# Interface mutations in a minibinder against an Alkalispirochaeta nucleotidyltransferase

A histidine near the end of a short helix stood out in a binding site built largely of leucine, alanine and glycine. The site belonged to a predicted nucleotidyltransferase from Alkalispirochaeta, possibly represented here by a single domain, and the binder was a helical protein of 87 residues. All structures and effects on binding were computed, and none was measured.

Target sequence: MPAFKRSTRHVDIEPAIHYSARMLRARDSHRDSHNTQAMHQKIRDAVTAELATDQRILAIYLLGSAASGRLRADSDIDIAIMTQPGIHISELDRAQIAAALSYRLGRQVDLGMLSSRNLVYANEVLHTGIQLYSRDPGAAALYAANLLGLYLEFNEGRQEILNAYTI

Starting binder sequence: MSSDELSERIRNIIAILEAARAYVQALQDGPDPSDEEMRRYGMTEADIARSRRAFRRNPGKIKRKLSEVIANLERQLAKLRRKLAAR

In silico complex, binder last:
Amino acid sequence: MPAFKRSTRHVDIEPAIHYSARMLRARDSHRDSHNTQAMHQKIRDAVTAELATDQRILAIYLLGSAASGRLRADSDIDIAIMTQPGIHISELDRAQIAAALSYRLGRQVDLGMLSSRNLVYANEVLHTGIQLYSRDPGAAALYAANLLGLYLEFNEGRQEILNAYTI
Amino acid sequence: MSSDELSERIRNIIAILEAARAYVQALQDGPDPSDEEMRRYGMTEADIARSRRAFRRNPGKIKRKLSEVIANLERQLAKLRRKLAAR
């Protein structure tokens, strides 16, 4: 009865590769997680200081590289504002808000409006974003649910057009 | 994606999901939302007109759309939870 050869497809390179990657990933993951939470809190504090007294604003979201913890020194901070229903923030006010936040944070803030006027953007923000602030969390969540419903209706219309052209 | 980002995204999705579920429950045997309620939820007059056309053709459309939102969010939540568990 031969004790004999193991499968030749069994090459044990994985442990060495995983060890090095695991060691680097473990150190970077711990540092990145702590840095990400600190960055989120710094942005949350700036947003609250500038905007929590603004009654027009229902909620504020962080998205992009800052939300994902991949913010580089030259990256913009992407923020979306949800207003109270039916409330409009002028282009001048948006520019002033973005400038004030940019000054506090030491880097450019790119400011978008979360509303039914751009449902593709709203869908992206609500699925991938982090809520930094809300004046009324229940109202904001309900508004978000309705924006997602409007997006689905919008997307149905696009699919009907696309299907008509592919026949 | 970091564990902190995953946890924050999960929290946001749960909040929307809970609000949508409560709204569907409130609509269970009642009428579709009034125009005033839709304005409160951020709908423009064009959005309301589109929704009213849908109501006339397909009663209960808002409840069905919110149910579809719930299903999509449940799928996304399951995906995010798997990513968090794998870390």

Binder helix 1 ran past the target's His127 toward Ala141, Leu142 and Ala145, while binder helix 4 lay against Leu148 and Leu152. All mutations were in the binder, and each mutant was made from, and compared with, the running best.

## The His127 turn and the neighbouring helix

In S2T+R9K, the original Ser2, at the binder's N terminus, only grazed target Thr36. Arg9, in helix 1, hydrogen-bonded to the target backbone at His127 and rested on Thr128. Modelled in complex with the target, the mutant seemed a stronger binder, and it became the running best. Thr2 lay against target Ser33, and Lys9 bonded to the backbone of target Leu126, His127 and Gly129. Carbonyls left exposed at the end of a helix suit a compact ammonium group, which may explain the gain, although Thr2 could have contributed.

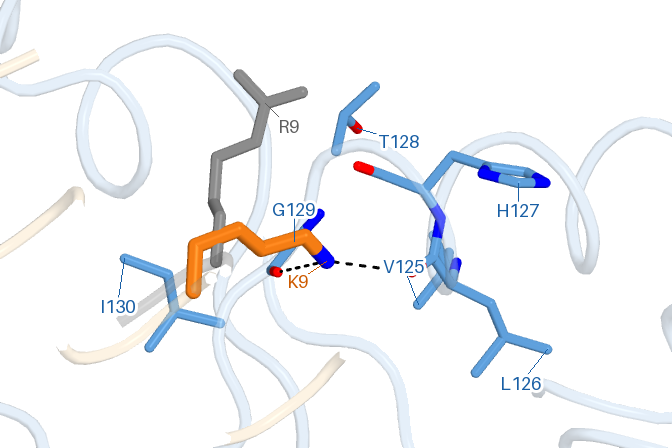
R9K beside target Leu126, His127, Thr128 and Gly129, with the old side chain in gray, the new one in orange and target residues in blue. Dashes in these pictures mark polar contacts in a single prediction; a bond that most other predictions lack is treated as absent in the text.

Y23D+G42F+K65F replaced Tyr23 of helix 1, which lay on target Leu142 and Asn146, and two more peripheral residues. Gly42, in a loop, brushed target Pro85, Ser116 and Tyr143, and Lys65, in helix 4, brushed Gly149, Leu152 and Glu153. Following these mutations, the binder was predicted to bind far less tightly. No reliable complex emerged. A carboxylate beside leucine or crowding by either phenylalanine could have been responsible.

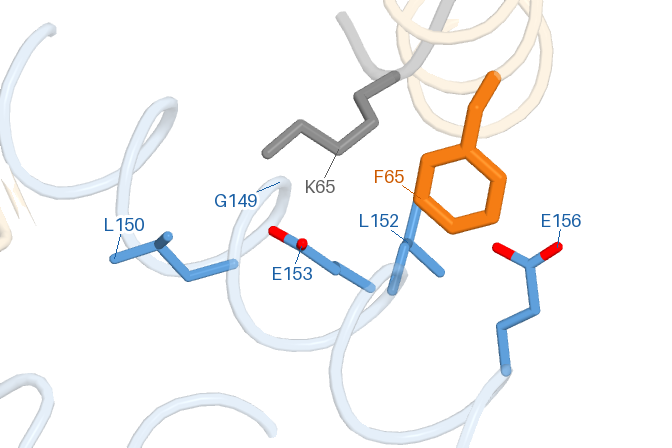
K65F, overlaid on the earlier design's pose, near target Gly149, Leu152 and Glu153.

K9R+A54I undid the lysine at the target's His127 turn and enlarged Ala54 of helix 3, which scarcely reached target Glu153. On this prediction, the pair would weaken binding. Ile54 met Glu153, but Arg9 bonded to the target backbone only at His127. Together with the first mutant, this suggested that the turn preferred lysine's shape, since arginine carries the same charge.

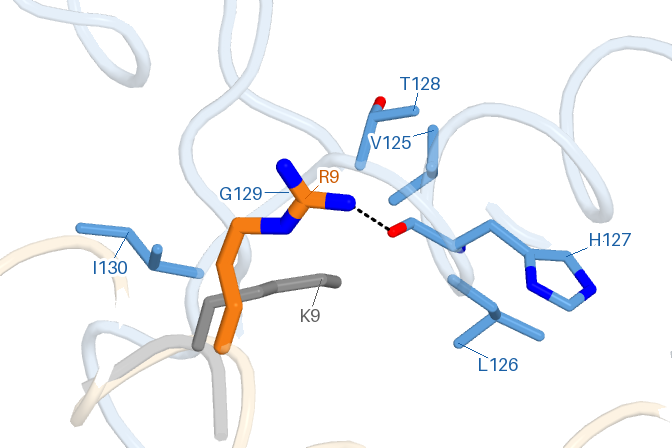
K9R beside target Leu126, His127, Thr128 and Gly129.

M43Q+L73Y altered two hydrophobic contacts, those of loop residue Met43 with target Leu150 and of Leu73, in helix 4, with target Leu148. Modelling suggested that the binder lost much of its affinity. Its position on the target could not be assigned with confidence. Glutamine may have been too polar, or tyrosine too large, for these leucine surfaces.

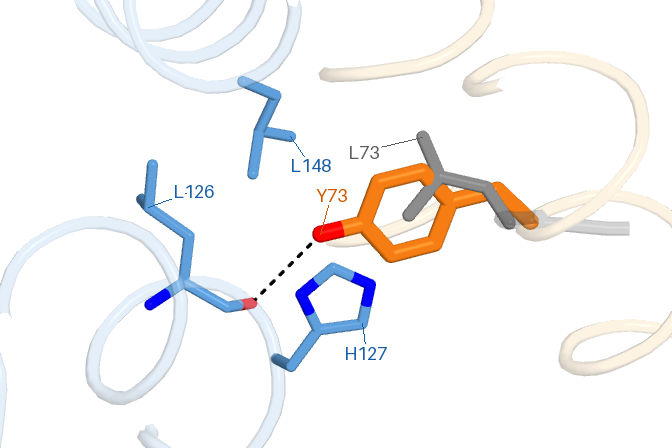
L73Y near target Leu126, His127 and Leu148.

## The Gln131 strand and the His40 edge

N12F+R40A removed Asn12 of helix 1, hydrogen-bonded to the backbone of target Gln131, and Arg40 of helix 2, at the fringe of target Pro85. With these mutations, modelled binding appeared greatly diminished. Phe12 lay against target Tyr61 and Gln131, Ala40 stayed marginal, and binder Lys9 no longer packed against target Gly129. The ring may have disturbed the nearby lysine, but the contacts did not fully explain so large a loss.

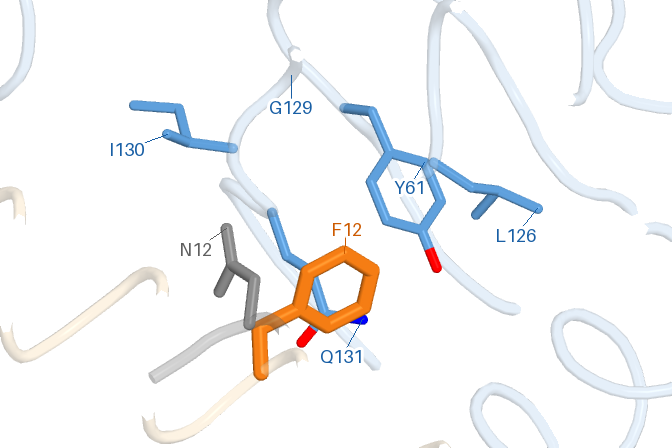
N12F among target Tyr61, Gly129, Ile130 and Gln131.

D4Y+E5R replaced two acids early in helix 1, where Asp4 skimmed target Gln37 and Glu5 lay on target His40. The predicted change in binding was a large decrease. Tyr4 hydrogen-bonded to His40, and Arg5 to the backbone of target Ser68. However, binder Glu8 lost its salt bridge to target Arg44, and Lys9 lost its bonds to Leu126 and His127. The bulkier residues probably made their contacts at the expense of those further along the helix.

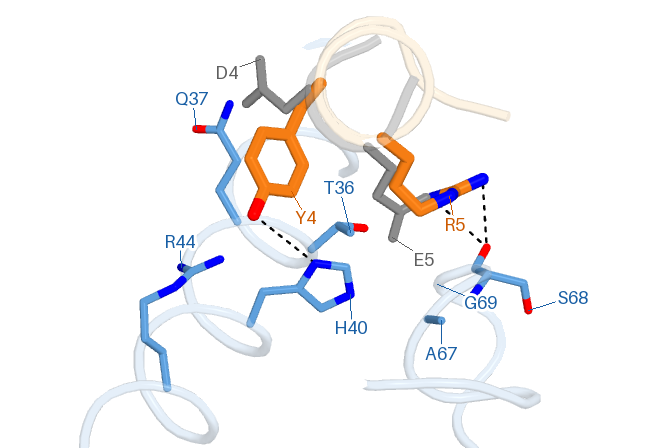
D4Y+E5R near target Thr36, Gln37, His40 and Ser68.

E8F+K9D+K65A changed three charged residues. Glu8 paired with target Arg44 and touched Ile130, Lys9 occupied the His127 turn, and Lys65 made glancing contact around target Gly149. In the model, this mutant seemed a far weaker binder. It had no dependable pose. Aspartate would be repelled by the carbonyls that accepted lysine, a plausible cause, though the other mutations could have shared the blame.

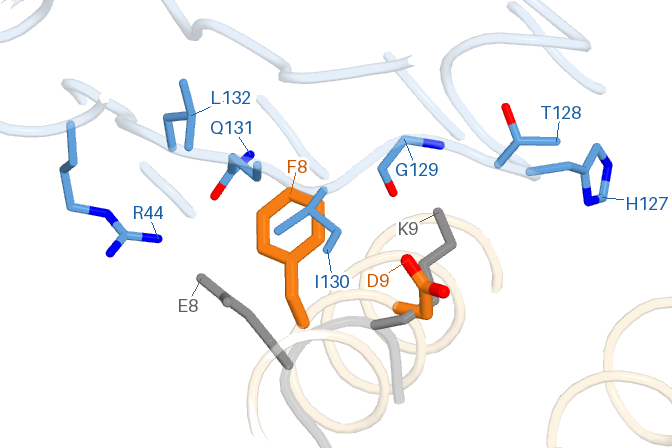
E8F+K9D, overlaid on the earlier design's pose, near target Arg44, His127, Gly129 and Ile130.

## The Asn146 face and the His127 side chain

E37L+K65R+L66Y changed Glu37 of helix 2, which had no consistent target contact, and two neighbours in helix 4. Lys65 lay loosely near target Gly149 and Glu153, and Leu66 barely reached target Ala145 and Asn146. The mutant was predicted to bind more tightly, and all three mutations were carried forward. Arg65 rested on Gly149 and formed a salt bridge with Glu153, while Tyr66 covered Ala145 and hydrogen-bonded to Asn146. Leu37 remained out of contact. The longer side chains in helix 4 probably closed a gap, with tyrosine offering both a nonpolar ring and a polar tip.

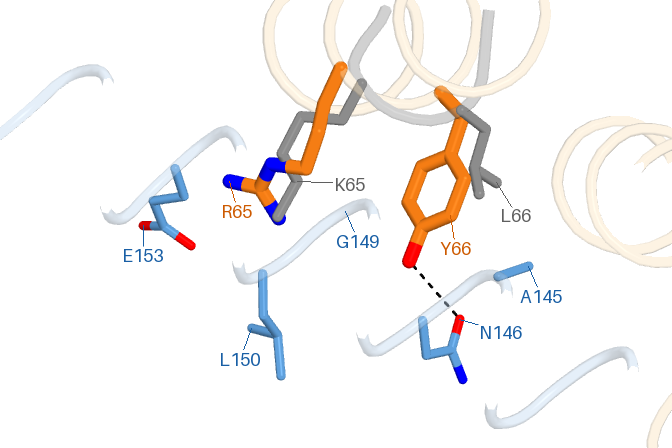
K65R+L66Y facing target Ala145, Asn146, Gly149 and Glu153.

I13L+Q76D involved Ile13 of helix 1, just touching target Leu126, and Gln76 of helix 4, hydrogen-bonded to both the side chain and the backbone of target His127. By this prediction, binding would be about the same, so the running best stood. Leu13 remained peripheral. Asp76 lost the backbone bond but still engaged the histidine side chain, which may have been sufficient.

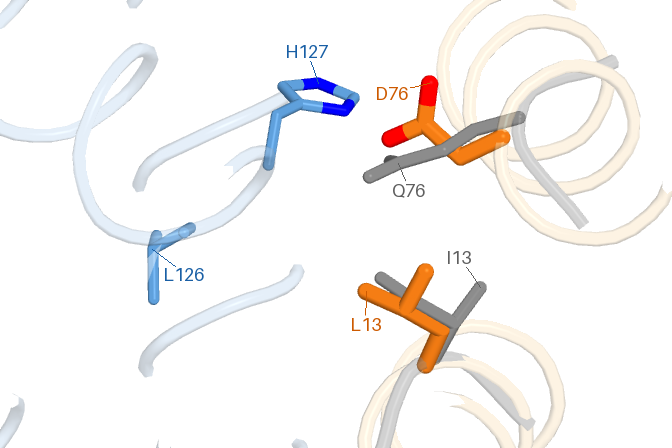
I13L+Q76D beside target Leu126 and His127.

## Helix 1 from His40 to Ala145

E5Y+K9H+I16W placed rings along helix 1. Glu5 had bonded to target His40 and touched Ile130, Lys9 had bonded to the turn, and Ile16 had covered target Ala141, Ala144 and Ala145. Modelling suggested a loss of affinity. Tyr5 bonded to the backbone of target Thr128, and Trp16 reached Leu126, but His9 merely lay against His127 and Thr128. The added packing apparently did not repay the loss of the lysine's hydrogen bonds and of the bond to His40.

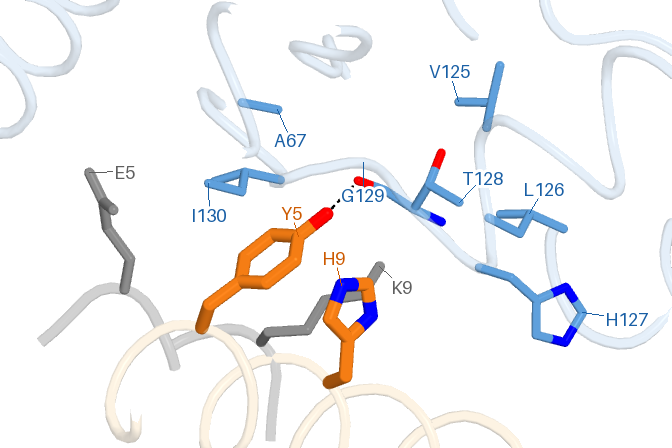
E5Y+K9H near target Ala67, His127, Thr128 and Ile130.

E5D+Y41H shortened the acid bonded to target His40 and replaced Tyr41 of helix 2, which lay on target Gly138 and Leu142. With this pair, modelled binding appeared essentially unaffected, and neither mutation was adopted. Asp5 kept the His40 bond and His41 covered the same residues as tyrosine, so both positions seemed to tolerate a smaller, related side chain.

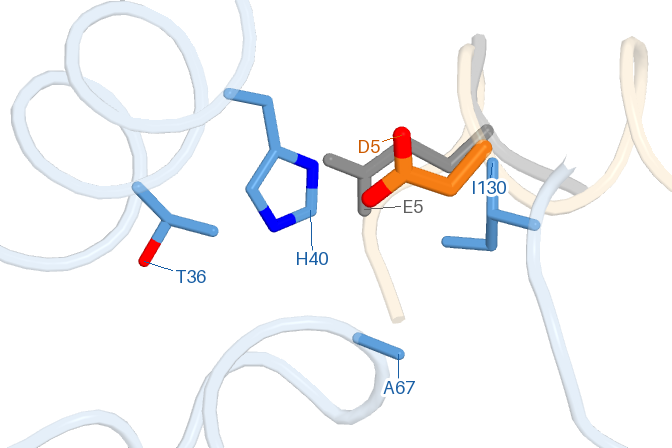
E5D near target Thr36, His40 and Ile130.

E5K+K9Q+Q76N altered the binder's hydrogen bonds to target His40 (from Glu5), the turn (from Lys9) and His127 (from Gln76). The computed effect was a decrease in binding. Asn76 preserved the bonds to His127, whereas Lys5 touched His40 without bonding and Gln9 bonded only to the backbone of target Thr128. Positions 5 and 9 were therefore the likelier causes.

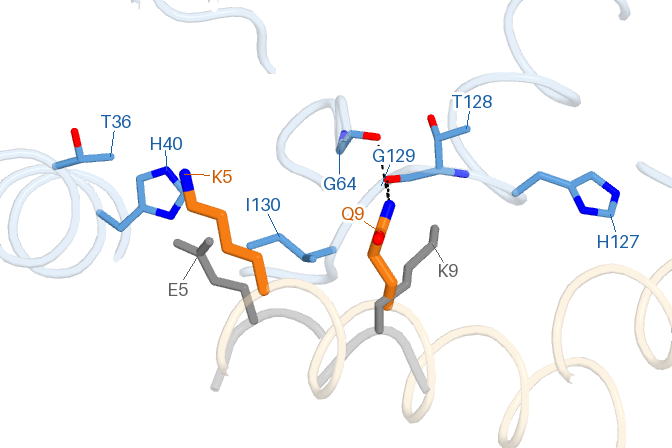
E5K+K9Q near target His40, His127, Thr128 and Gly129.

## Helix 4 at Gly149 and Leu152

E5D+R65T again shortened the acid at target His40, and replaced Arg65, which rested on target Gly149 and paired with Glu153. The modelled mutant seemed a stronger binder and became the running best. Asp5 held the His40 bond. Thr65 stayed on Gly149 without the salt bridge, and binder Val69 gained contact with target Leu152. A short, branched side chain may have let the helices sit closer over the glycine. The earlier neutral result for E5D+Y41H pointed to Thr65, although neither mutation was tested alone.

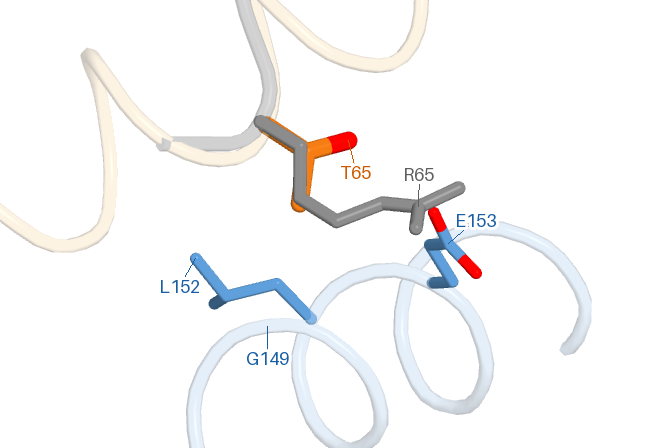
R65T facing target Gly149, Leu152 and Glu153.

K9N+T65N+V69Q put amides in place of Lys9 at the turn, Thr65 on target Gly149, and Val69 on target Leu148 and Leu152. The binder was then expected to bind far less tightly. Its pose shifted, leaving Asn9 and Asn65 with only faint contacts. Gln69 still lay on both leucines. Asparagine was probably too short and too weak a donor to replace lysine, and a polar amide may have suited the leucines poorly.

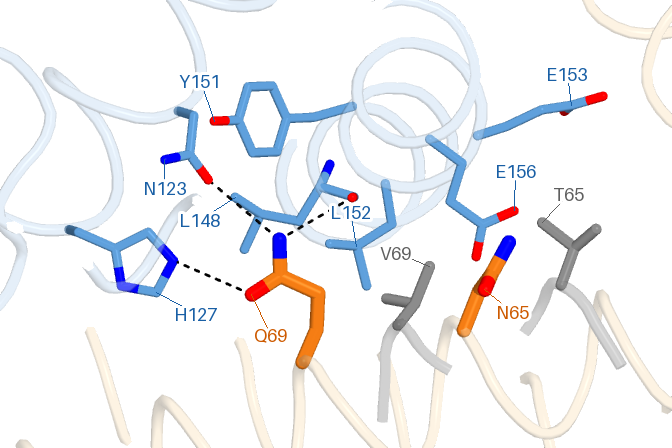
T65N+V69Q near target Leu148, Leu152, Glu153 and Glu156.

M1I+T65S+Q76E changed Met1, which lay on target Ile130 and made a backbone hydrogen bond with target Ser68, along with Thr65 on Gly149 and Gln76 on His127. On this prediction, binding would be much weaker. Ser65 bonded to target Glu153 but no longer packed on Gly149, while Ile1 and Glu76 scarcely reached the target. Any of these losses could have mattered. Because Asp76 had been tolerated, negative charge alone was an unlikely explanation.

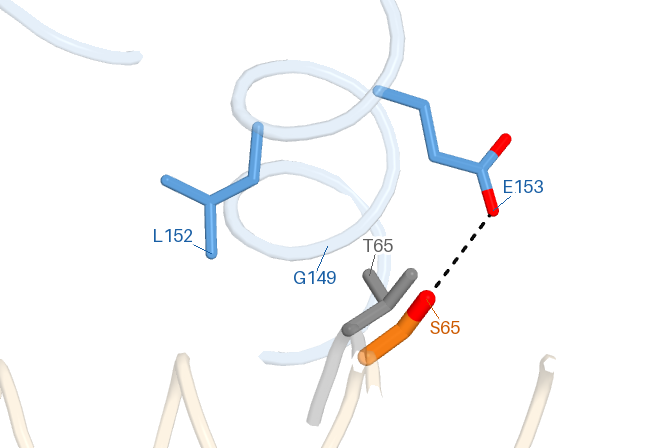
T65S near target Gly149, Leu152 and Glu153.

## The assembled interface

The best design overall was the E5D+R65T mutant, which differed from the start by S2T+E5D+R9K+E37L+K65T+L66Y. Its interface was modelled with confidence, and it was predicted to bind far more strongly than the starting binder.

Final binder sequence: MTSDDLSEKIRNIIAILEAARAYVQALQDGPDPSDELMRRYGMTEADIARSRRAFRRNPGKIKRTYSEVIANLERQLAKLRRKLAAR

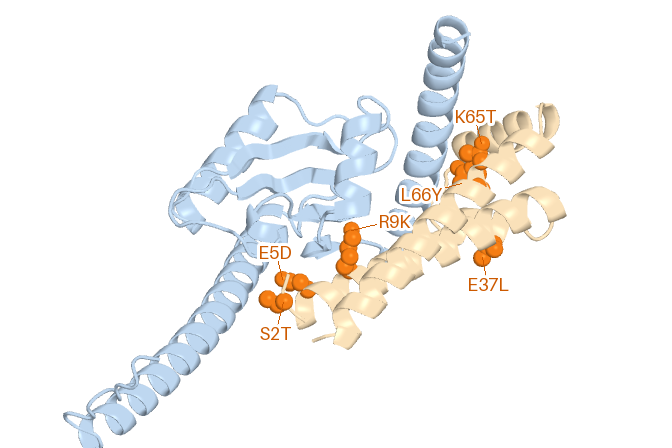
The final complex, with the target in pale blue, the binder in pale orange and side chains that differ from the start as orange spheres.

Although mutations always came in combination, the predictions most consistently favored lysine at binder position 9, bonded to the target backbone at Leu126, His127 and Gly129. Every mutant that replaced it fared worse. They also favored an acid at position 5 for target His40, and a residue at 76 able to hydrogen-bond to target His127, with glutamine retained and aspartate tolerated.

Along the neighbouring target helix, the predictions favored threonine at binder position 65 over Gly149 and tyrosine at 66 beside Asn146. Nonpolar contacts completed the interface: binder Ile16 on target Ala144 and Ala145, Ala19, Tyr23, Tyr41 and Met43 around Leu142, and Val69 and Leu73 on Leu148. The predictions disfavored mutants with bulky aromatics at binder positions 4, 5, 12 or 73, bases at 5, or polar replacements facing the target's leucines at 23, 43 or 69, particularly where new contacts came at the cost of the lysine's hold on the turn.